Tuning a nanobody against a cyanobacterial Trp-rich protein

The target is a TIGR02450 family Trp-rich protein from Cyanobacteriota, or possibly one domain of it.

Target sequence: MAWRPARAWTSQRPVAGYRHFELITQGGRGPLRWVELAAVLAPSQRERVLWSELKDPSRWSSGWQSIPESDEDSSTQ

Starting nanobody: EVQLVESGGGVVQPGGSLRLSCAASGFSISTYILYWYRQAAGIERELIASIRTSGRTKYVDSVKGRFTISRDNSENTMYLQMNSLRAEDTGLYYCAAFRIPNGNSYNLYWGQGTLVTVSS

The site is mostly loops. Initially, the binder's CDR3 lies against target His20, Val40, Leu41 and Trp64, while CDR2 meets an acidic stretch around target Glu69 and Glu72. Numbering is sequential along each chain, not by an antibody scheme. All structures and binding outcomes here are computed predictions, untested by experiment. Each mutant is built on and compared with the parent sequence, meaning the best design so far.

1. N104V+L108K changes two CDR3 residues: Asn104 grazes target Trp64, and Leu108 grazes target Val40 and Leu41. With this pair included, the binder is predicted to fall far short of the parent sequence. No reliable binding pose emerges, perhaps because lysine brings a charge beside a hydrophobic patch.

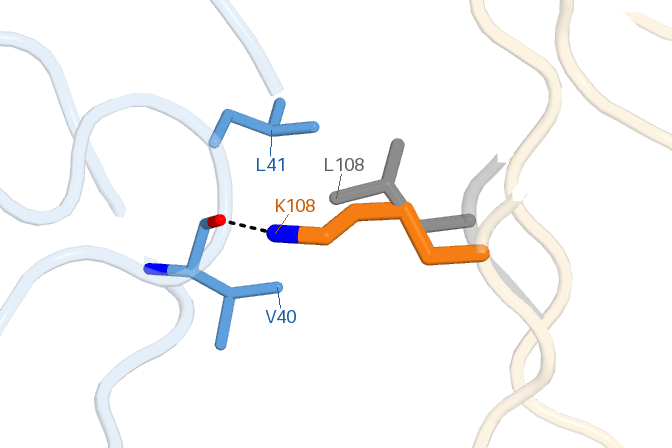
L108K near target Val40 and Leu41, with the old side chain gray, the new one orange and target residues blue. Throughout, dashed lines are the polar contacts of just the one model drawn; the discussion ignores those that don't recur across predictions.

2. I100Y+Y106W enlarges CDR3 residues Ile100, which rests on target His20 and Trp64, and Tyr106, which rests on target Val40 and Trp64. The predicted outcome is a large loss of binding. The binder cannot be placed with confidence; the bigger rings may crowd the target tryptophan.

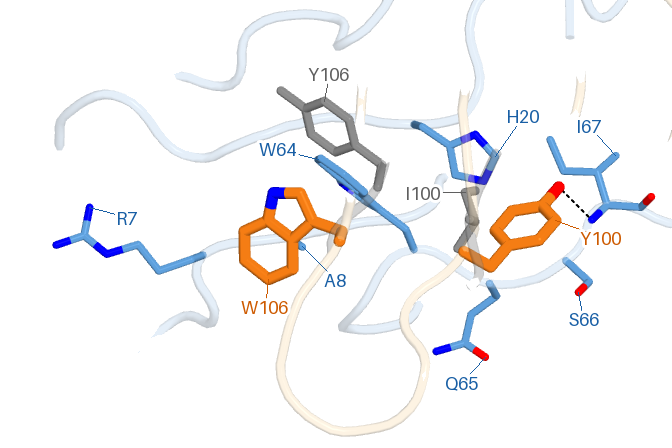
I100Y+Y106W with target His20, Trp64 and neighbors.

3. G103F+N104L alters CDR3 where Gly103 forms a backbone-to-backbone hydrogen bond with target Trp64 and Asn104 brushes that residue. Binding rises, per model, and this becomes the parent sequence. Phe103 keeps the bond and Leu104 the light touch, so the contacts don't explain the gain.

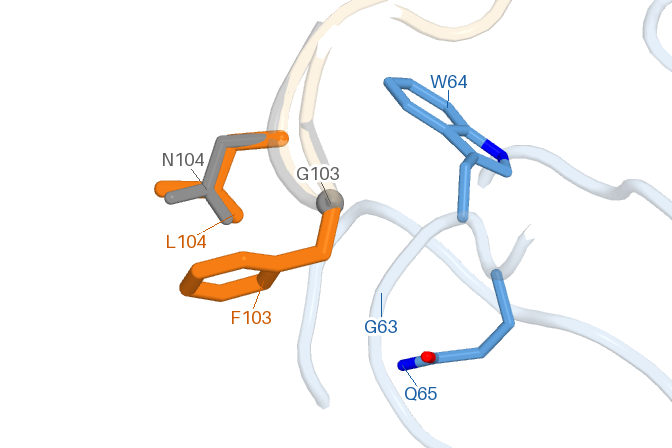
G103F+N104L beside target Gly63, Trp64 and Gln65.

4. Y35R replaces a CDR1 tyrosine lying against target Leu41 and Gln77. The computed verdict is strongly detrimental, and no dependable pose remains. A flexible, charged arginine is probably a poor substitute for a ring covering leucine.

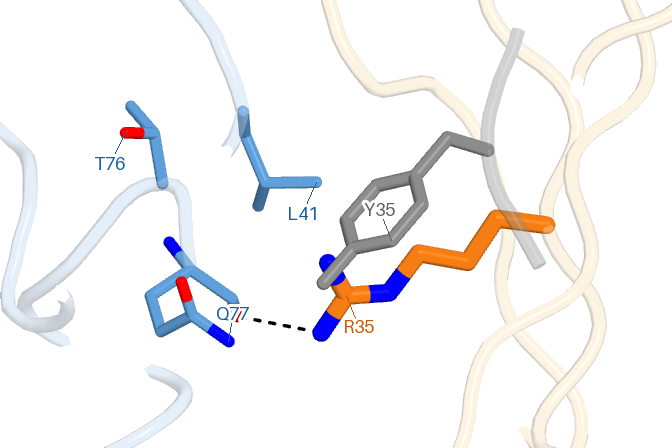
Y35R with target Leu41, Thr76 and Gln77.

5. K58N+Y106P swaps CDR2's Lys58, hydrogen-bonded to the target backbone at Glu72 and Ser75, and Tyr106, on target Val40 and Trp64. With both included, the binder is expected to trail the parent sequence badly. Its placement is uncertain. Proline is the likelier cause, since it removes a broad side chain and constrains the loop.

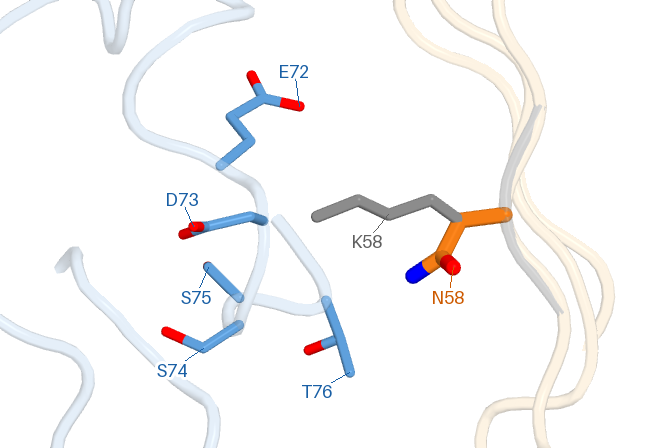
K58N laid onto the earlier design's pose, near target Glu72 and Ser75.

6. S54G+Y106L changes CDR2's Ser54, which hydrogen-bonds to target Glu69, and Tyr106, on target Val40 and Trp64. The modelled outcome is a loss of binding. Leu106 keeps both partners, but Gly54 has no lasting contact and binder Phe98 loses target Val40. The missing serine bond may be the main cost.

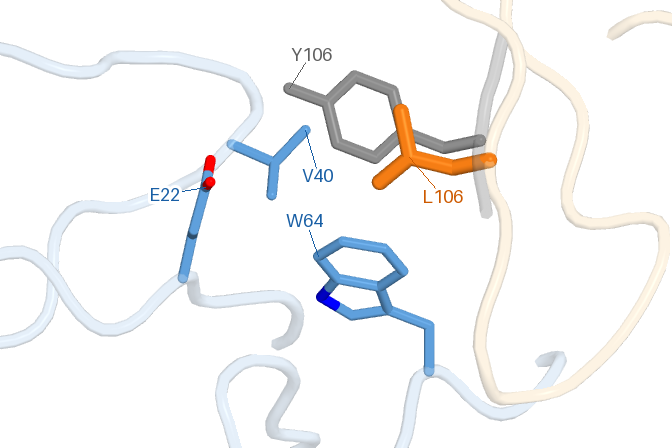
Y106L with target Glu22, Val40 and Trp64.

7. R52K+F98H alters CDR2's Arg52, which salt-bridges target Glu69 and Glu72 and hydrogen-bonds to the target Ile67 backbone, and CDR3's Phe98, which covers target His20, Val40 and Leu41. Binding drops sharply, per model, leaving no trustworthy pose. Lysine lacks arginine's spread of hydrogen-bond donors and histidine is more polar than phenylalanine; either could be responsible.

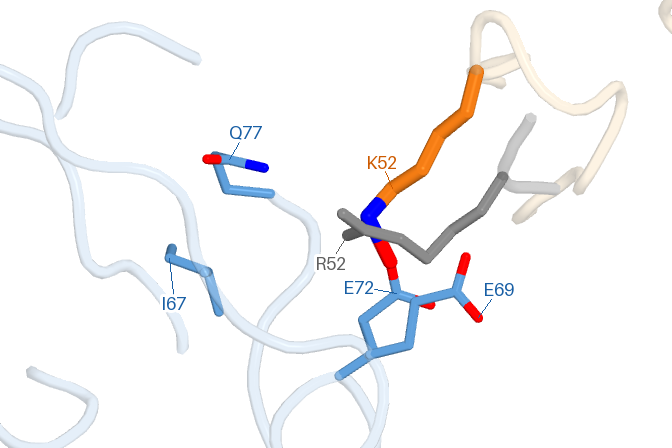
R52K with target Ile67, Glu69 and Glu72.

8. Y35W+R52L replaces Tyr35, on target Leu41 and Gln77, and Arg52, bonded to target Ile67, Glu69 and Glu72. The predicted verdict is severely detrimental. Trp35 retains only target Leu41, Leu52 merely leans on target Glu69, and binder Phe98 loses target Val40. Giving up the charge pairing probably contributes.

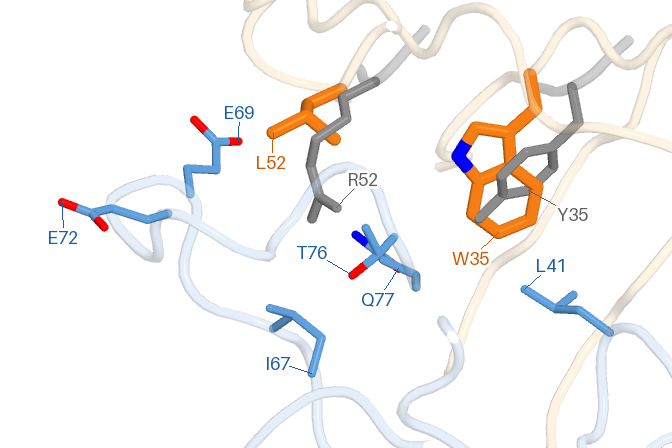
Y35W+R52L with target Leu41, Ile67, Glu69 and Glu72.

9. K58V+I100G shortens Lys58, bonded to the target backbone at Glu72 and Ser75, and Ile100, on target His20 and Trp64. Carrying these swaps, the binder is predicted to do much worse than the parent sequence. No convincing complex forms, plausibly because glycine leaves those two target rings uncovered.

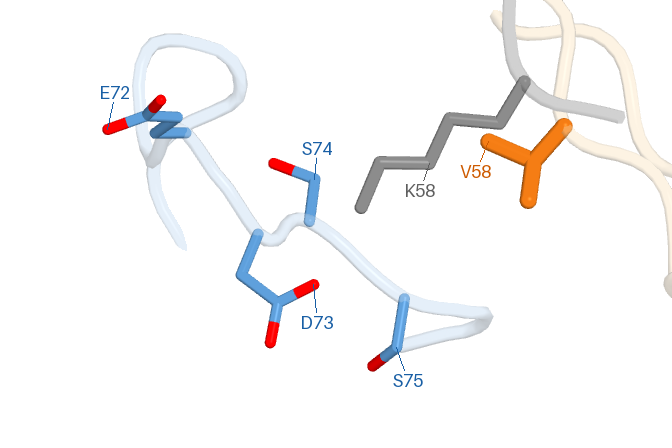
K58V near target Glu72 through Ser75.

10. S54D+L108I changes Ser54, bonded to target Glu69, and Leu108, which in this parent sits against target Val40 and Leu41. The computed outcome is a large loss of binding. Asp54 holds no stable contact, Ile108 only skims target Leu41, and binder Arg52 loses its salt bridge to target Glu69. Repulsion between the acids and a poorer hydrophobic fit may both matter.

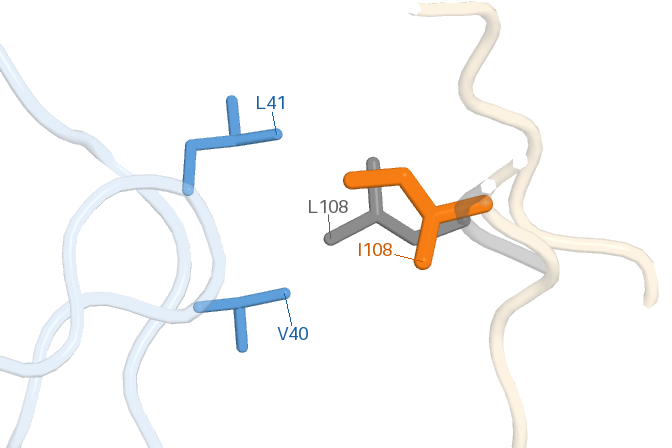
L108I beside target Val40 and Leu41.

11. I100Q puts an amide where Ile100 meets target His20 and Trp64. Binding falls steeply, per model. Gln100 keeps target His20, reaches target Ser66 and Ile67, and hydrogen-bonds to the latter's backbone. It leaves target Trp64, which binder Pro101 now touches. The added contacts apparently cannot replace isoleucine's nonpolar fit against the tryptophan.

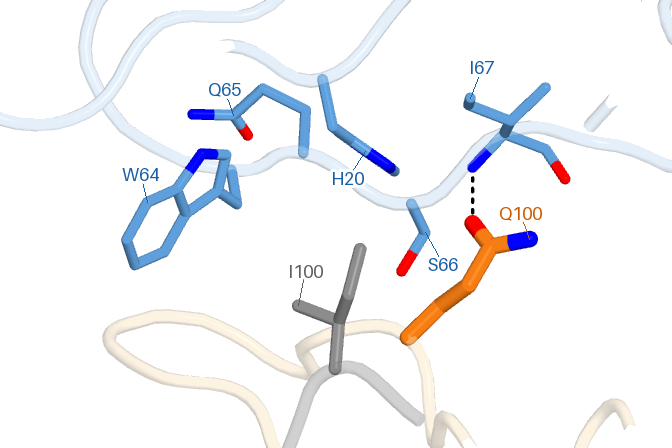
I100Q with target His20, Trp64, Ser66 and Ile67.

12. I100V+N102L trims Ile100, on target His20 and Trp64, and replaces CDR3's Asn102, which grazes that tryptophan. The modelled verdict is detrimental. Both positions keep their contacts, while binder Tyr35 gains target Thr76 and binder Phe103 gains target Ser62. The contacts don't account for the loss, though valine may fill the space less well.

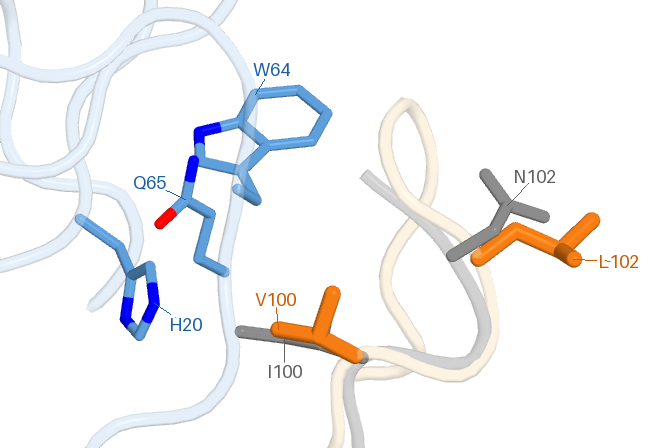
I100V+N102L with target His20, Trp64 and Gln65.

13. F103Y+L108Q adds polarity at Phe103, backbone-bonded to target Trp64, and Leu108, on target Val40 and Leu41. With these included, the binder is expected to underperform the parent sequence. Tyr103 keeps the bond and adds target Gly63, but Gln108 only brushes its partners and binder Phe98 loses target His20. Looser hydrophobic packing is a likely cause.

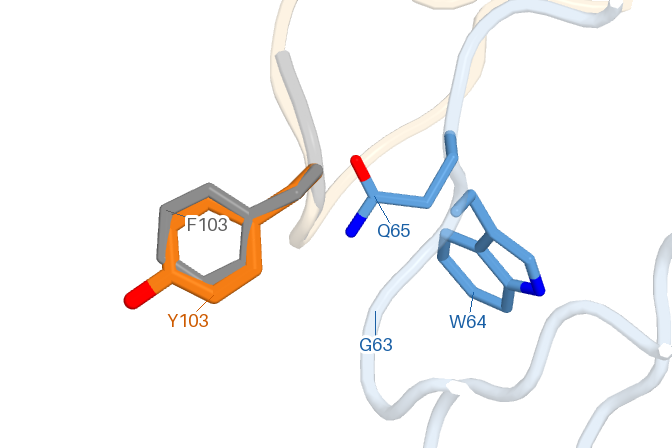
F103Y beside target Gly63, Trp64 and Gln65.

14. N102F+Y106A enlarges Asn102, lightly touching target Trp64, and shrinks Tyr106, on target Val40 and Trp64. The predicted outcome is a major loss of binding, with the pose unresolved. Alanine is probably too short to span those target residues, although the phenylalanine could also interfere.

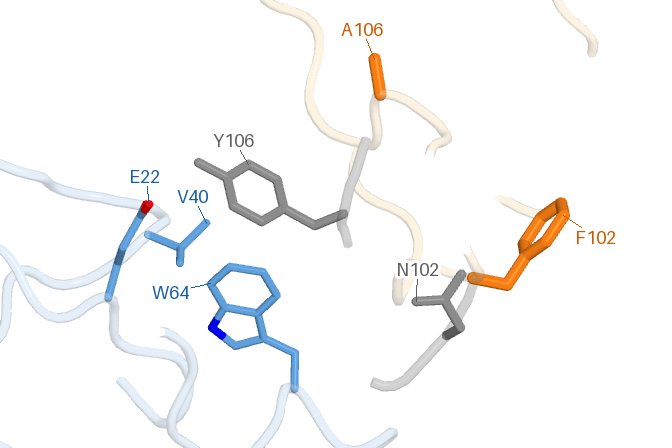
N102F+Y106A laid onto the earlier design's pose, with target Glu22, Val40 and Trp64.

15. F98V removes the ring covering target His20, Val40 and Leu41. Binding drops heavily, per model. Val98 scarcely reaches target Leu41, and binder Tyr35 loses that contact. Binder Tyr106 and Trp110 pick up target His20 and Leu41 respectively, but seemingly cannot make up for the ring.

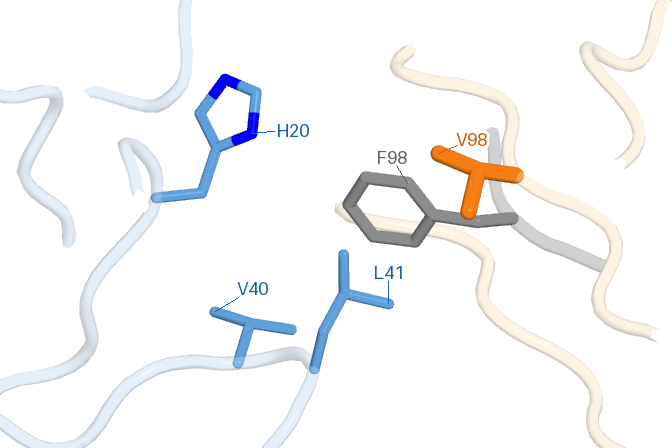
F98V with target His20, Val40 and Leu41.

16. S50Y+R52W puts aromatics in CDR2 at Ser50, which has no consistent contact, and Arg52, bonded to target Ile67, Glu69 and Glu72. The computed verdict is detrimental. Tyr50 hydrogen-bonds to target Glu72, and Trp52 lies along target Ile67, Pro68, Glu69 and Glu72. These contacts probably repay only part of the cost of the lost salt bridges.

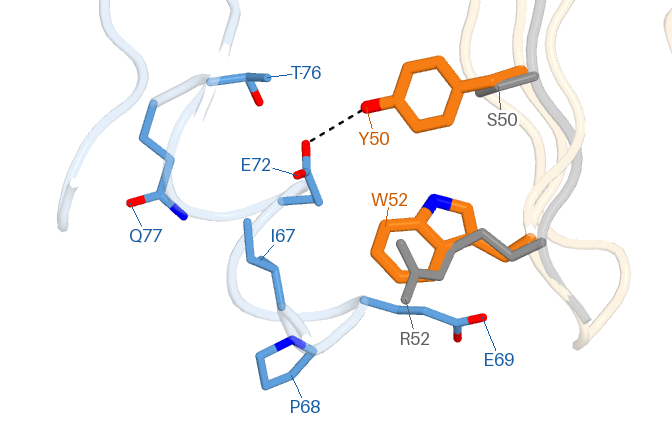
S50Y+R52W with target Ile67, Pro68, Glu69 and Glu72.

17. R56I+F103P changes CDR2's Arg56, which touches target Glu69 and hydrogen-bonds to its backbone, and Phe103, backbone-bonded to target Trp64. With both included, the binder is predicted to outbind the parent sequence, and takes its place. Ile56 just grazes target Glu69, while Pro103 keeps the bond and settles against target Gly63. Proline may steady the loop, but neither swap is tested alone.

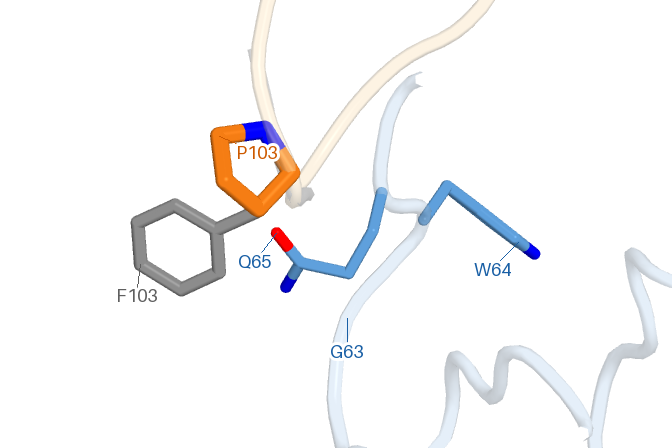
F103P beside target Gly63, Trp64 and Gln65.

18. K58N+Y106L replaces Lys58, now only resting on target Ser75, and Tyr106, which covers target Val40 and Trp64 and now hydrogen-bonds to target Glu22. The modelled outcome is no real change in binding, so the parent sequence stays. Asn58 loses steady contact, and Leu106 keeps the packing without the bond. This suggests that nonpolar bulk is the main need at 106.

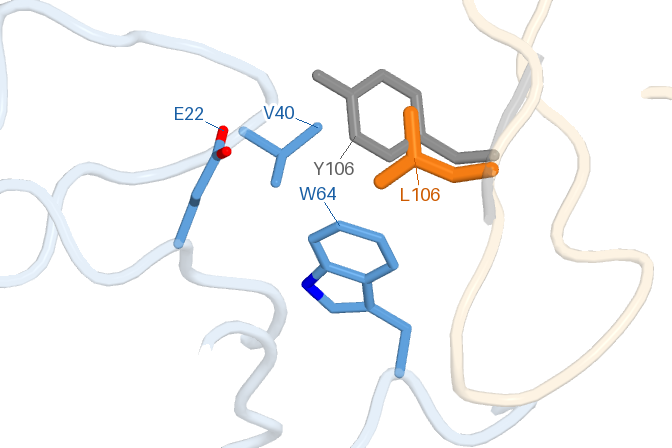
Y106L near target Glu22, Val40 and Trp64.

19. N107L swaps CDR3's Asn107, which has no persistent target contact. Binding rises, per model, and the swap is kept. Leu107 has no persistent contact either, so any effect is presumably indirect, perhaps through loop shape.

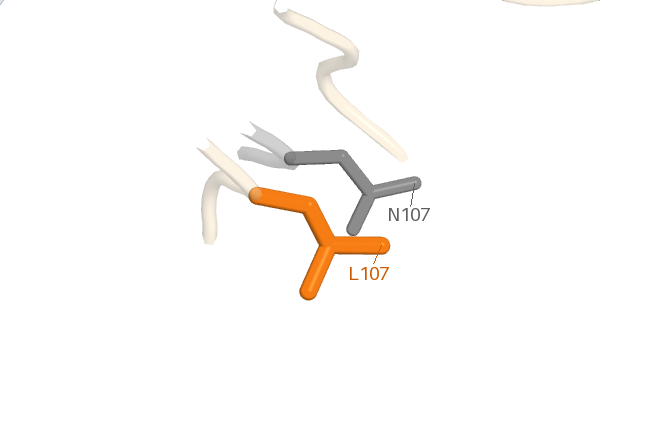
N107L, with no target residue close enough to be drawn.

The best design overall is R56I+G103P+N104L+N107L relative to the start. It is predicted to bind far better than the starting nanobody, with a confidently modelled interface.

Final sequence: EVQLVESGGGVVQPGGSLRLSCAASGFSISTYILYWYRQAAGIERELIASIRTSGITKYVDSVKGRFTISRDNSENTMYLQMNSLRAEDTGLYYCAAFRIPNPLSYLLYWGQGTLVTVSS

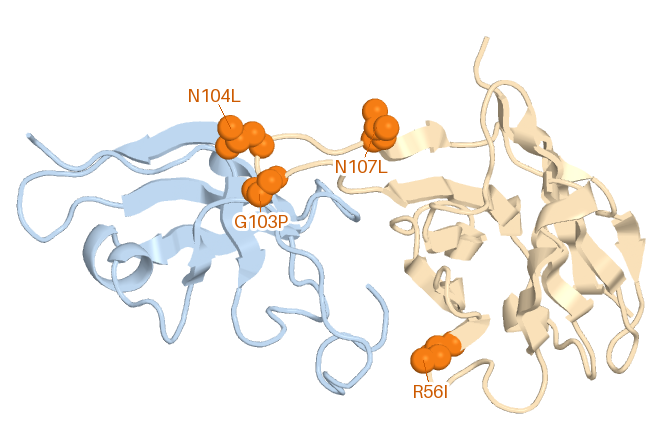
The whole final complex, with the target pale blue, the binder pale orange and side chains that differ from the start as orange spheres.

So what does this target want? The predictions favor well-fitted hydrophobic cover over target His20, Val40, Leu41 and Trp64. On the binder, that means rings at Tyr35 and Phe98, isoleucine at 100, tyrosine or leucine at 106, and probably leucine at 108. At the acidic stretch, they favor binder Arg52 for charge pairing and Ser54 for a hydrogen bond, both with target Glu69. Framework Tyr37 and Glu44 hydrogen-bond to the target Leu41 backbone and Ser44 respectively, though their importance is untested.

Predicted gains come from the binder's more lightly engaged positions, and all preserve the backbone bond between binder residue 103 and target Trp64. The clearest swaps to avoid are arginine at 35, valine at 98 and glutamine at 100. Paired mutants also argue against replacing Arg52, or placing an acid at 54, alanine or proline at 106, or a polar side chain at 108.